# Reshaping a minibinder for a Suillus lectin domain

The target is a ricin B lectin domain-containing protein from the fungus Suillus, possibly just one domain of it.

Target sequence: MTIPVPGIYVIYNIQYSTLDVDLHWANVTDGAPVVGYIYNESTQNMLWNLQVVDEEQGLVQFVNLAGNNYAGVSGEIDGSGVIGTSIETTFKLHERKIGEYEIQTYNSELVWELPDGNNFTEIILSPPISFYDNQAWQFIPVDGN

Starting binder, a helical design of 85 residues: MSEKEEYNREYLEAFKRFMNRHVERYAKYKAEIPPDDEEALEELFEAYKDALEDIFERWINPEDLREKMRPVYEEVMEKLEELRQ

Co-folded model of the target and the binder:
């Protein structure tokens, strides 16, 4: 319904709010892990170009500025990783409250989750649980989106 | 400990946590499947086995970390197989 305007963001986890969405080893191969990582201003690994596919349905794609590829998924089972991929991948955003979003796969109920607050923890797909802050994200615009 | 050694330790620990989470999920869902539903049990096992193999192939690392990651991967695959039976 309400989604962020198209633009470039750093995406932080609500529960583990010092960790951003980071495509680690962004320039190496398809399938590199998307992890929670402490903000590192010297790289572009945490910079995501949010592309709107369908505003009414909340459909978006994420393009990483370091890897120049999409956020995608390694599978669609509980526990599958979020990865960097050349495969165009659509997710559904749901604003659970003002400025806080859940990120759902297009083809399942599963949502992005950061399962702990340790650096390098891969962001995974998990069944949605109401009020779980580790399944919620905030989008912080960069350079006047 | 050097900055590289600290990085490698955190990376290896994250790999181990991620691998073990898959085993935990397998065990959770296996417990929900009737023991005589052999097709569902096999599909579940293959899904998590394939996921673990994919993680080991995708997590790019320095060569010396690969040496340490392989025993972790092998241990986790053994746990998955033990739980299957």
């Amino acid at each position: 319904m309400t989604i962020p305007v198209p633009g470039i963001y750093v995406i932080y986890n609500i529960q583990y709010s010092t960790l951003d969405v980071d495509l680690h080893w962004a320039n190496v191969t398809d399938g590199a892990p998307v992890v929670g990582y402490i903000y590192n201003e010297s790289t572009q690994n945490m910079l995501w170009n949010l592309q709107v596919v369908d505003e009414e349905q909340g459909l978006v794609q994420f393009v990483n500025l370091a890897g120049n590829n999409y956020a995608g998924v390694s599978g669609e089972i509980d526990g599958s990783g979020v990865i960097g991929t050349s495969i165009e991948t659509t997710f559904k955003l749901h604003e659970r409250k003002i400025g806080e979003y859940e990120i759902q796969t297009y083809n399942s109920e599963l949502v992005w989750e950061l399962p702990d607050g340790n650096n390098f923890t891969e962001i995974i797909l998990s069944p949605p649980i109401s009020f779980y802050d580790n399944q919620a994200w905030q989008f912080i615009p960069v350079d006047g989106n | 400990m050097s900055e590289k050694e600290e990085y490698n330790r955190e990376y290896l620990e994250a790999f181990k946590r991620f691998m073990n989470r898959h085993v935990e999920r397998y065990a959770k869902y296996k417990a929900e499947i009737p023991p005589d539903d052999e097709e569902a049990l096999e599909e579940l096992f293959e899904a998590y086995k394939d996921a673990l193999e994919d993680i080991f192939e995708r997590w790019i690392n320095p060569e010396d970390l690969r040496e340490k990651m392989r025993p972790v991967y092998e241990e986790v695959m053994e746990k998955l197989e033990e739980l299957r039976q």

The target site consists mostly of loops. It offers aromatic surfaces at W25 and F120, smaller nonpolar ones at P33, I77 and I124, and negative charges at D78, D116 and E122. All structures here are models, and all outcomes are predicted from them rather than measured.

## 1. H22->L/N61->R

If H22->L/N61->R were the only difference from the starting design, would binding remain the same?

Result: No, it is predicted to increase. Binder H22 hydrogen-bonds to the backbone of target G79, whereas leucine rests against that glycine. Position 61 makes no lasting contact either way, but neighboring I60 now meets target W25 and A32. Binder Y11 gains a hydrogen bond to target W25, while R58 loses its salt bridge to target E122. Either substitution could be responsible, and both enter the current lead.

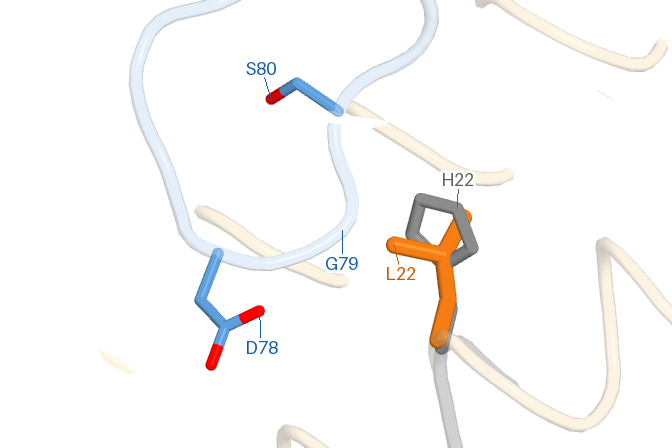
H22->L beside target D78, G79 and S80, with the old side chain gray, the new one orange and target residues blue. Throughout, dashed lines are the polar contacts of just the one model drawn; a bond that most other predictions lack is treated as absent in the text.

## 2. F18->K

Does the F18->K mutant show enhanced affinity over the current lead?

Result: No, predicted affinity is comparable. On the first helix, phenylalanine lies against target E122 and I124. Lysine instead forms a salt bridge with E122 and a hydrogen bond to the target's G79 backbone. Binder Y11 and I60 lose hydrogen bonds to target W25, so gains and losses may cancel. The lead is unchanged.

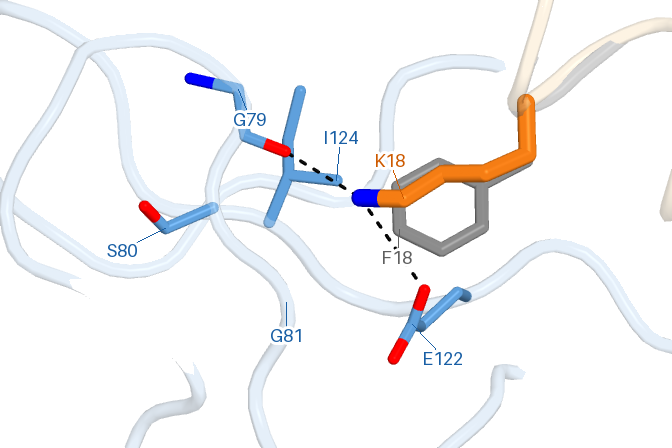
F18->K near target G79, E122 and I124.

## 3. E10->I/A14->M

Is E10->I/A14->M likely to gain or lose affinity for the target?

Result: It is predicted to lose affinity. Both positions still touch target F120, and methionine also reaches target P33. However, binder R17 loses its salt bridge to target D116, and Y11 and I60 lose hydrogen bonds to target W25. The added nonpolar bulk may disturb these polar contacts, and the mutant is dropped.

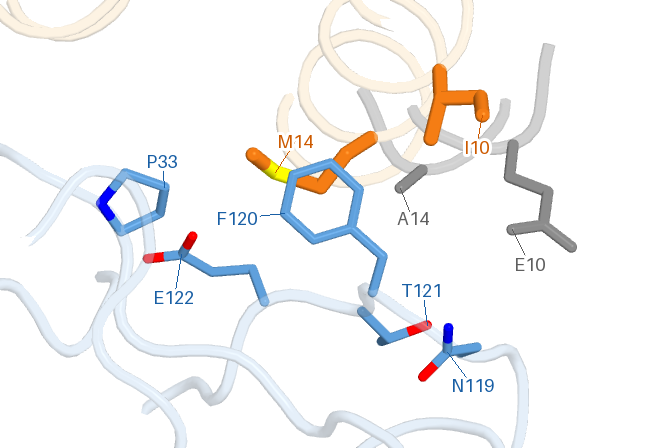
E10->I/A14->M near target P33 and F120.

## 4. Y11->F/Y29->L/Y48->E

Would binding remain the same with Y11->F/Y29->L/Y48->E?

Result: No, predicted binding falls sharply, and the binder cannot be placed reliably. In the lead, Y11 hydrogen-bonds to target W25, Y29 to target D78, and Y48 to that aspartate's backbone. Phenylalanine and leucine lack tyrosine's hydroxyl, while glutamate brings negative charge toward D78. Any of these could contribute, and none is kept.

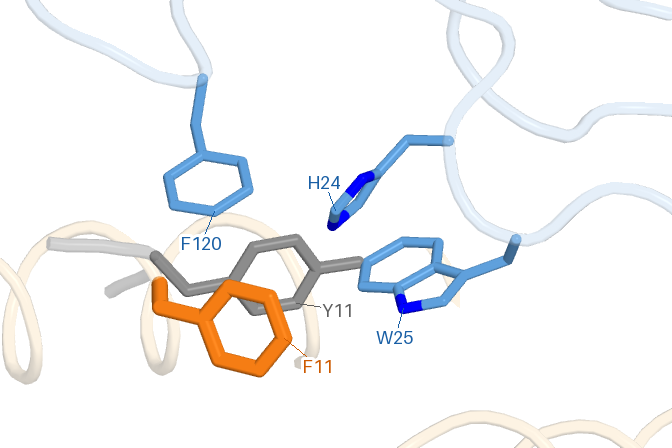
Y11->F near target H24, W25 and F120.

## 5. R21->Y/R25->Y/P62->I

Does R21->Y/R25->Y/P62->I enhance affinity over the current lead?

Result: No, modelled affinity is greatly diminished, with no dependable bound arrangement. The lead's R21 and R25 pair with target D116 and D78 respectively, and its P62 touches target W25. Neutral tyrosines cannot form those salt bridges, a plausible cause, though the proline change may also matter. The lead stands.

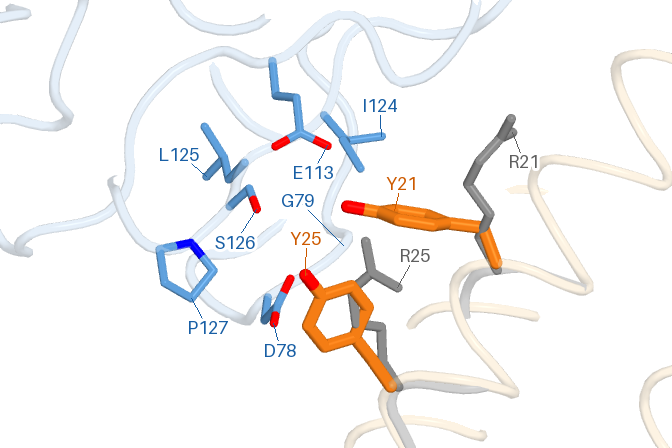
R21->Y/R25->Y overlaid on the earlier design's pose, near target D78, E113 and I124.

## 6. I60->P

Is I60->P likely to gain or lose affinity?

Result: It is predicted to gain affinity. In the loop after the second helix, I60 touches target W25, V28 and A32 and makes a backbone hydrogen bond to W25. Proline gives up that bond and nestles against target W25 and P33. Binder R58 regains its salt bridge to target E122, and W59 hydrogen-bonds to the same glutamate. Proline's rigid ring may hold the loop in a helpful shape. This mutant becomes the current lead.

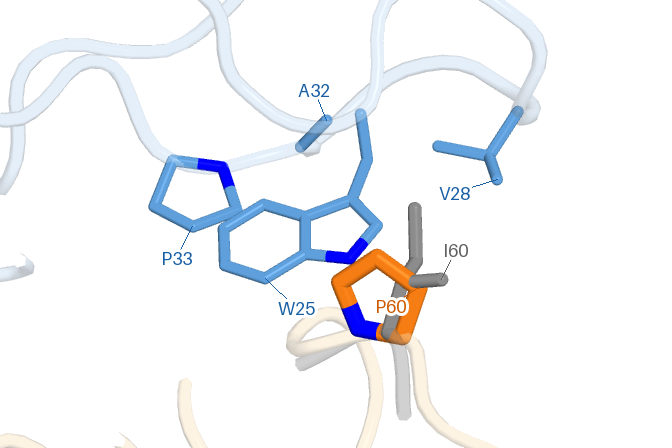
I60->P beside target W25, V28, A32 and P33.

## 7. R17->L/A47->G/R58->E

If R17->L/A47->G/R58->E were the only difference from the current lead, would binding hold?

Result: No, it is predicted to decrease greatly. Leucine loses R17's salt bridge to target D116 and hydrogen bond to T121. Glutamate loses R58's pairing with target E122, which it may repel, and only grazes target D30 and G31. Position 47 skims target I77 either way. The lost arginines are the likelier causes, and the mutant is discarded.

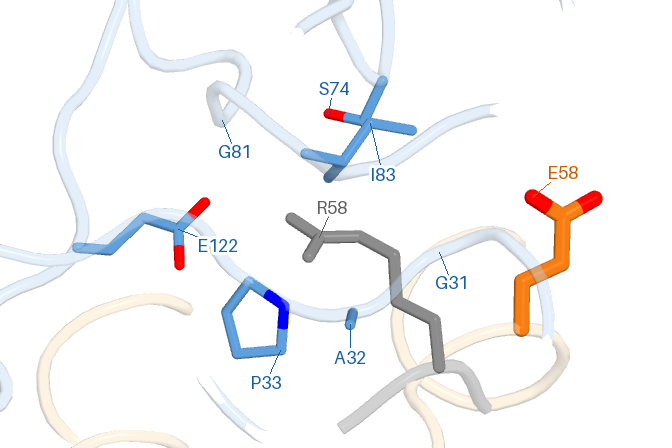
R58->E near target G31, I83 and E122.

## 8. Y7->A/P60->K

Does the Y7->A/P60->K mutant show enhanced affinity?

Result: No, computed affinity is far below the lead's, and the binder's placement is uncertain. Alanine removes a side chain that hydrogen-bonds to target H24 and touches F120. Lysine puts a flexible, charged chain where proline fits against target W25 and P33. This mutant alone cannot separate the effects, and it is not kept.

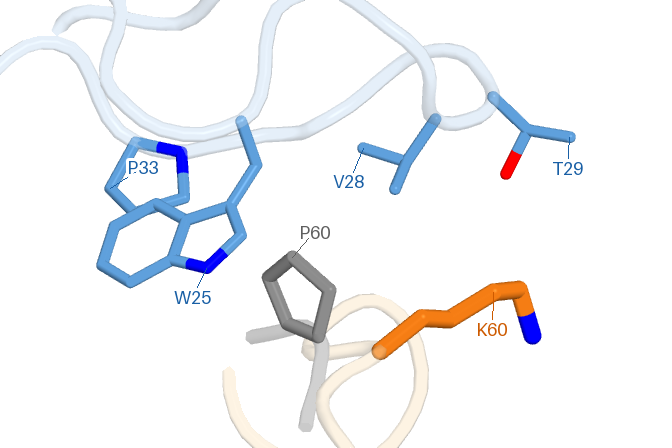
P60->K overlaid on the earlier design's pose, near target W25 and P33.

## 9. R17->W/Y48->S/D54->S

Is affinity likely to rise or fall with R17->W/Y48->S/D54->S?

Result: It is predicted to fall steeply, leaving no trustworthy complex. Tryptophan cannot replace R17's charge pairing with target D116, and serine is probably too short to reach target I77 and D78 as Y48 does. Binder D54 only brushes target S74, so it seems less involved. The lead stays.

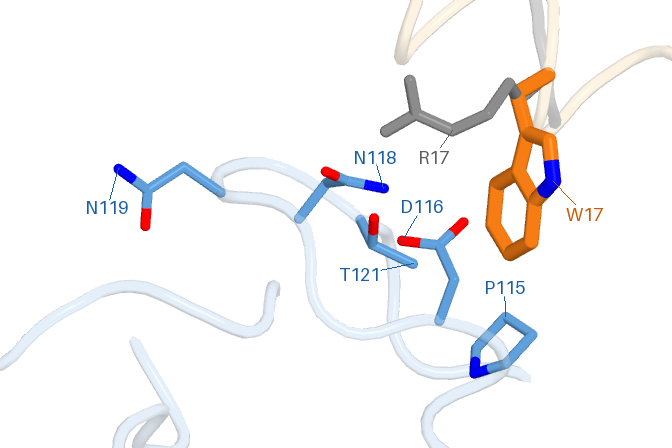
R17->W overlaid on the earlier design's pose, near target D116, N118 and T121.

## 10. Y7->A/D54->N

Would binding remain the same with Y7->A/D54->N?

Result: Yes, predicted binding is about the same. Alanine loses the hydrogen bond to target H24 and scarcely reaches F120, while position 54 stays at the edge of target S74. Binder Y7 thus appears dispensable, which points toward P60->K as the main problem in mutant 8. Neither substitution is adopted.

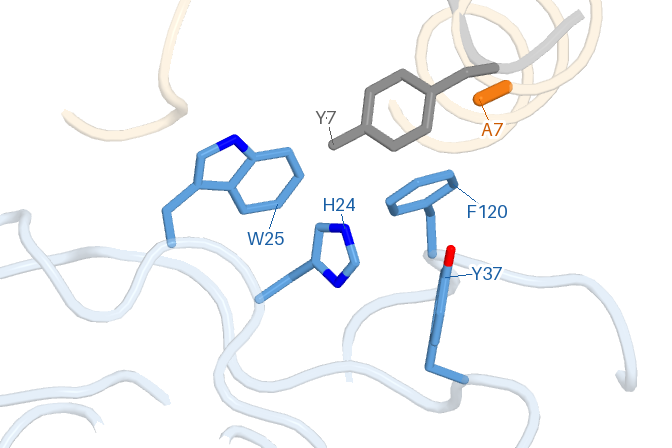
Y7->A near target H24, W25 and F120.

## 11. Y11->H/R17->L

Does Y11->H/R17->L enhance affinity over the current lead?

Result: No, expected affinity is much diminished, and no convincing binding mode emerges. Histidine offers a smaller, more polar ring where Y11 meets target W25 and F120, and leucine cannot pair with target D116. Each mutant lacking R17 fares badly, though always alongside other substitutions. This one is dropped too.

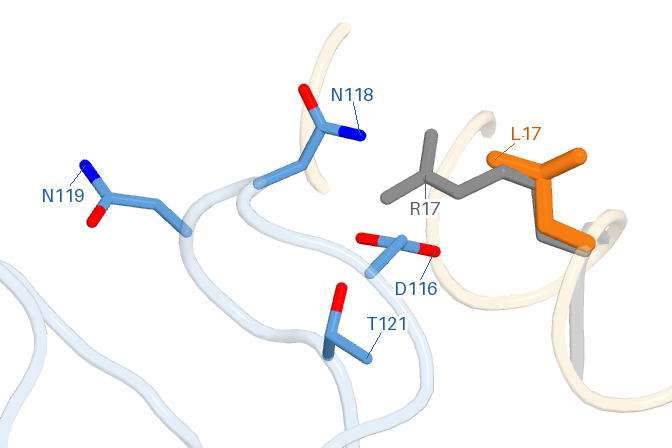
R17->L overlaid on the earlier design's pose, near target D116, N118 and T121.

## 12. R25->D

Is the R25->D mutant likely to gain or lose affinity?

Result: A large loss is predicted, with no reliable placement. Binder R25 lies against target D78 and forms a salt bridge with it. Aspartate is shorter and oppositely charged, so attraction probably turns into repulsion. This substitution alone suffices for the loss, and the lead keeps its arginine.

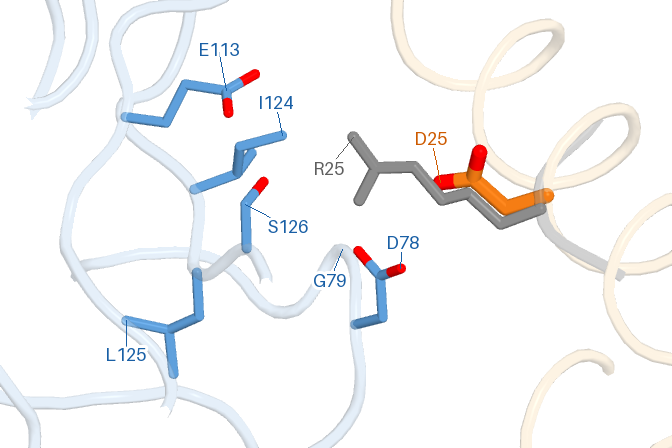
R25->D overlaid on the earlier design's pose, near target D78 and E113.

## 13. R25->D/Y29->M/R58->L

If the current lead carried R25->D/Y29->M/R58->L, would binding remain the same?

Result: No, modelled binding drops heavily, and the complex is again uncertain. Methionine lacks Y29's hydroxyl for target D78, and leucine lacks R58's charge for target E122. Since R25->D is so damaging alone, their own costs cannot be judged. None is carried forward.

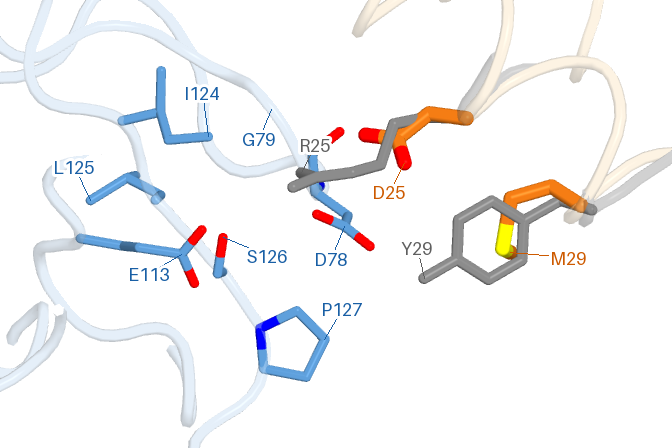
R25->D/Y29->M overlaid on the earlier design's pose, near target D78, G79 and E113.

## 14. K16->E/F18->K/I55->T

Does K16->E/F18->K/I55->T show enhanced affinity over the current lead?

Result: Yes, predicted affinity is enhanced. Binder K18 again trades contact with target I124 for a salt bridge to E122 and a hydrogen bond to the G79 backbone. Binder P60 adds contact with target A32, while positions 16 and 55 have no stable partner before or after. F18->K alone is neutral in an earlier lead, so the contacts do not settle what drives the gain. All three substitutions join the current lead.

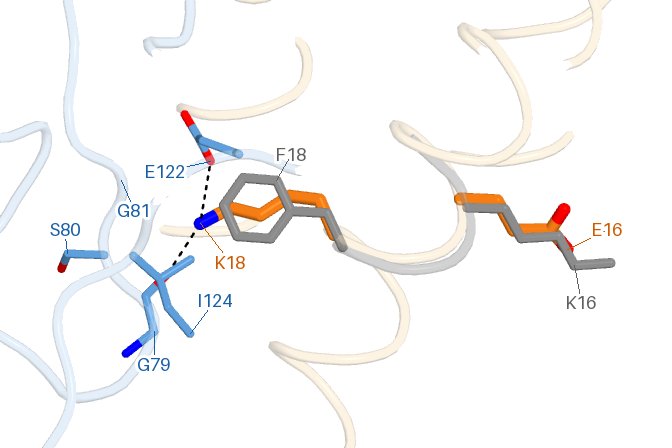
K16->E/F18->K with target G79, E122 and I124.

## 15. K28->R

Is K28->R likely to gain or lose affinity?

Result: Likely neither; predicted affinity holds. Lysine hardly reaches target D78, whereas arginine forms a salt bridge with it. Binder R25, Y29 and Y48 already engage that residue, so another partner may add little. The lead is retained.

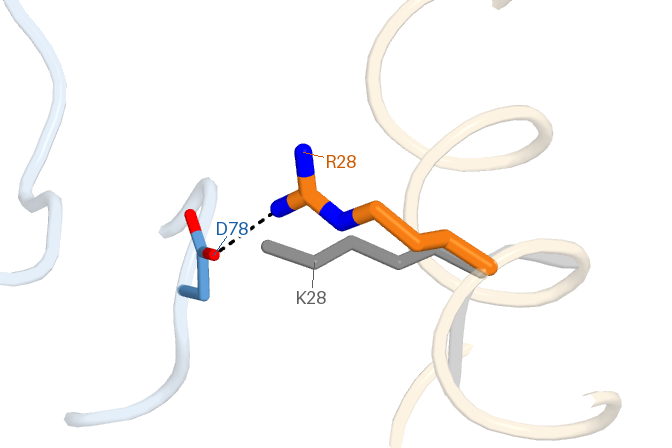
K28->R beside target D78.

## 16. E78->K

If E78->K were the only difference from the current lead, would binding remain the same?

Result: Yes, it is expected to stay about the same. Binder position 78 lies on the third helix and makes no persistent target contact with either charge, which probably explains its tolerance. The substitution is not kept.

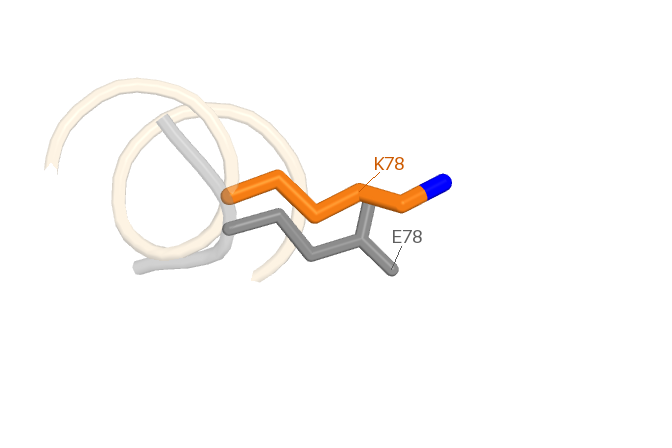
E78->K on the binder, with no target residue close enough to draw.

## 17. K28->R/P34->G/R61->A

Does K28->R/P34->G/R61->A enhance affinity over the current lead?

Result: No, computed affinity is comparable. Binder R28 again pairs with target D78. In the binder's loops, position 34 stays out of contact, and A61 grazes target W25 where arginine has no regular partner. Binder Y11 regains its hydrogen bond to W25 without evident net benefit. The lead stands.

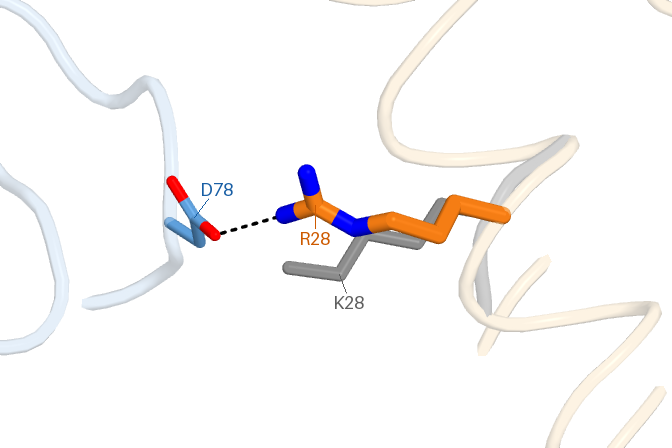
K28->R next to target D78.

## What this target wants

The best design is mutant 14, carrying K16->E/F18->K/H22->L/I55->T/I60->P/N61->R. It is predicted to bind far better than the start, with a confidently modelled interface.

Final sequence: MSEKEEYNREYLEAFERKMNRLVERYAKYKAEIPPDDEEALEELFEAYKDALEDTFERWPRPEDLREKMRPVYEEVMEKLEELRQ

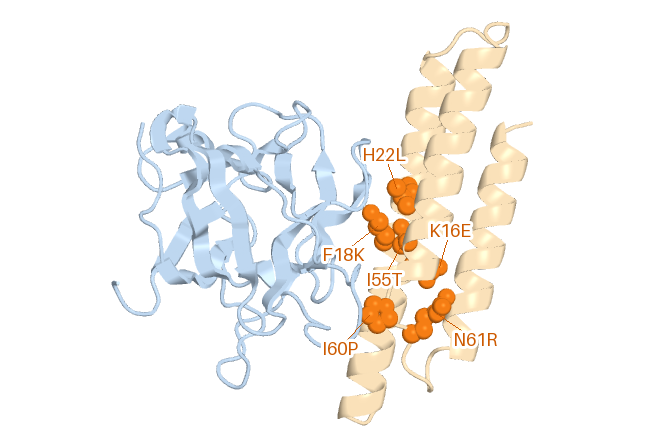
The final complex, with the target pale blue, the binder pale orange and side chains that differ from the start as orange spheres.

The predictions favor long, positive side chains facing the target's acids: binder R17 and R21 at D116, R25 at D78, and K18 and R58 at E122. Among these, R25 has the most direct support. They also favor keeping binder Y29 and Y48 as hydrogen-bonding rings around target D78, and Y11 against target W25 and F120, though these are only changed in combinations. Leucine at binder position 22 sits well against target G79. Proline at 60, against target W25 and P33, is the only substitution that improves predicted binding by itself.

The models disfavor acidic residues opposite target acids, removal of the interface arginines, and combined nonpolar bulk at binder positions 10 and 14. Binder positions 7, 28, 34, 54, 61 and 78 appear more forgiving.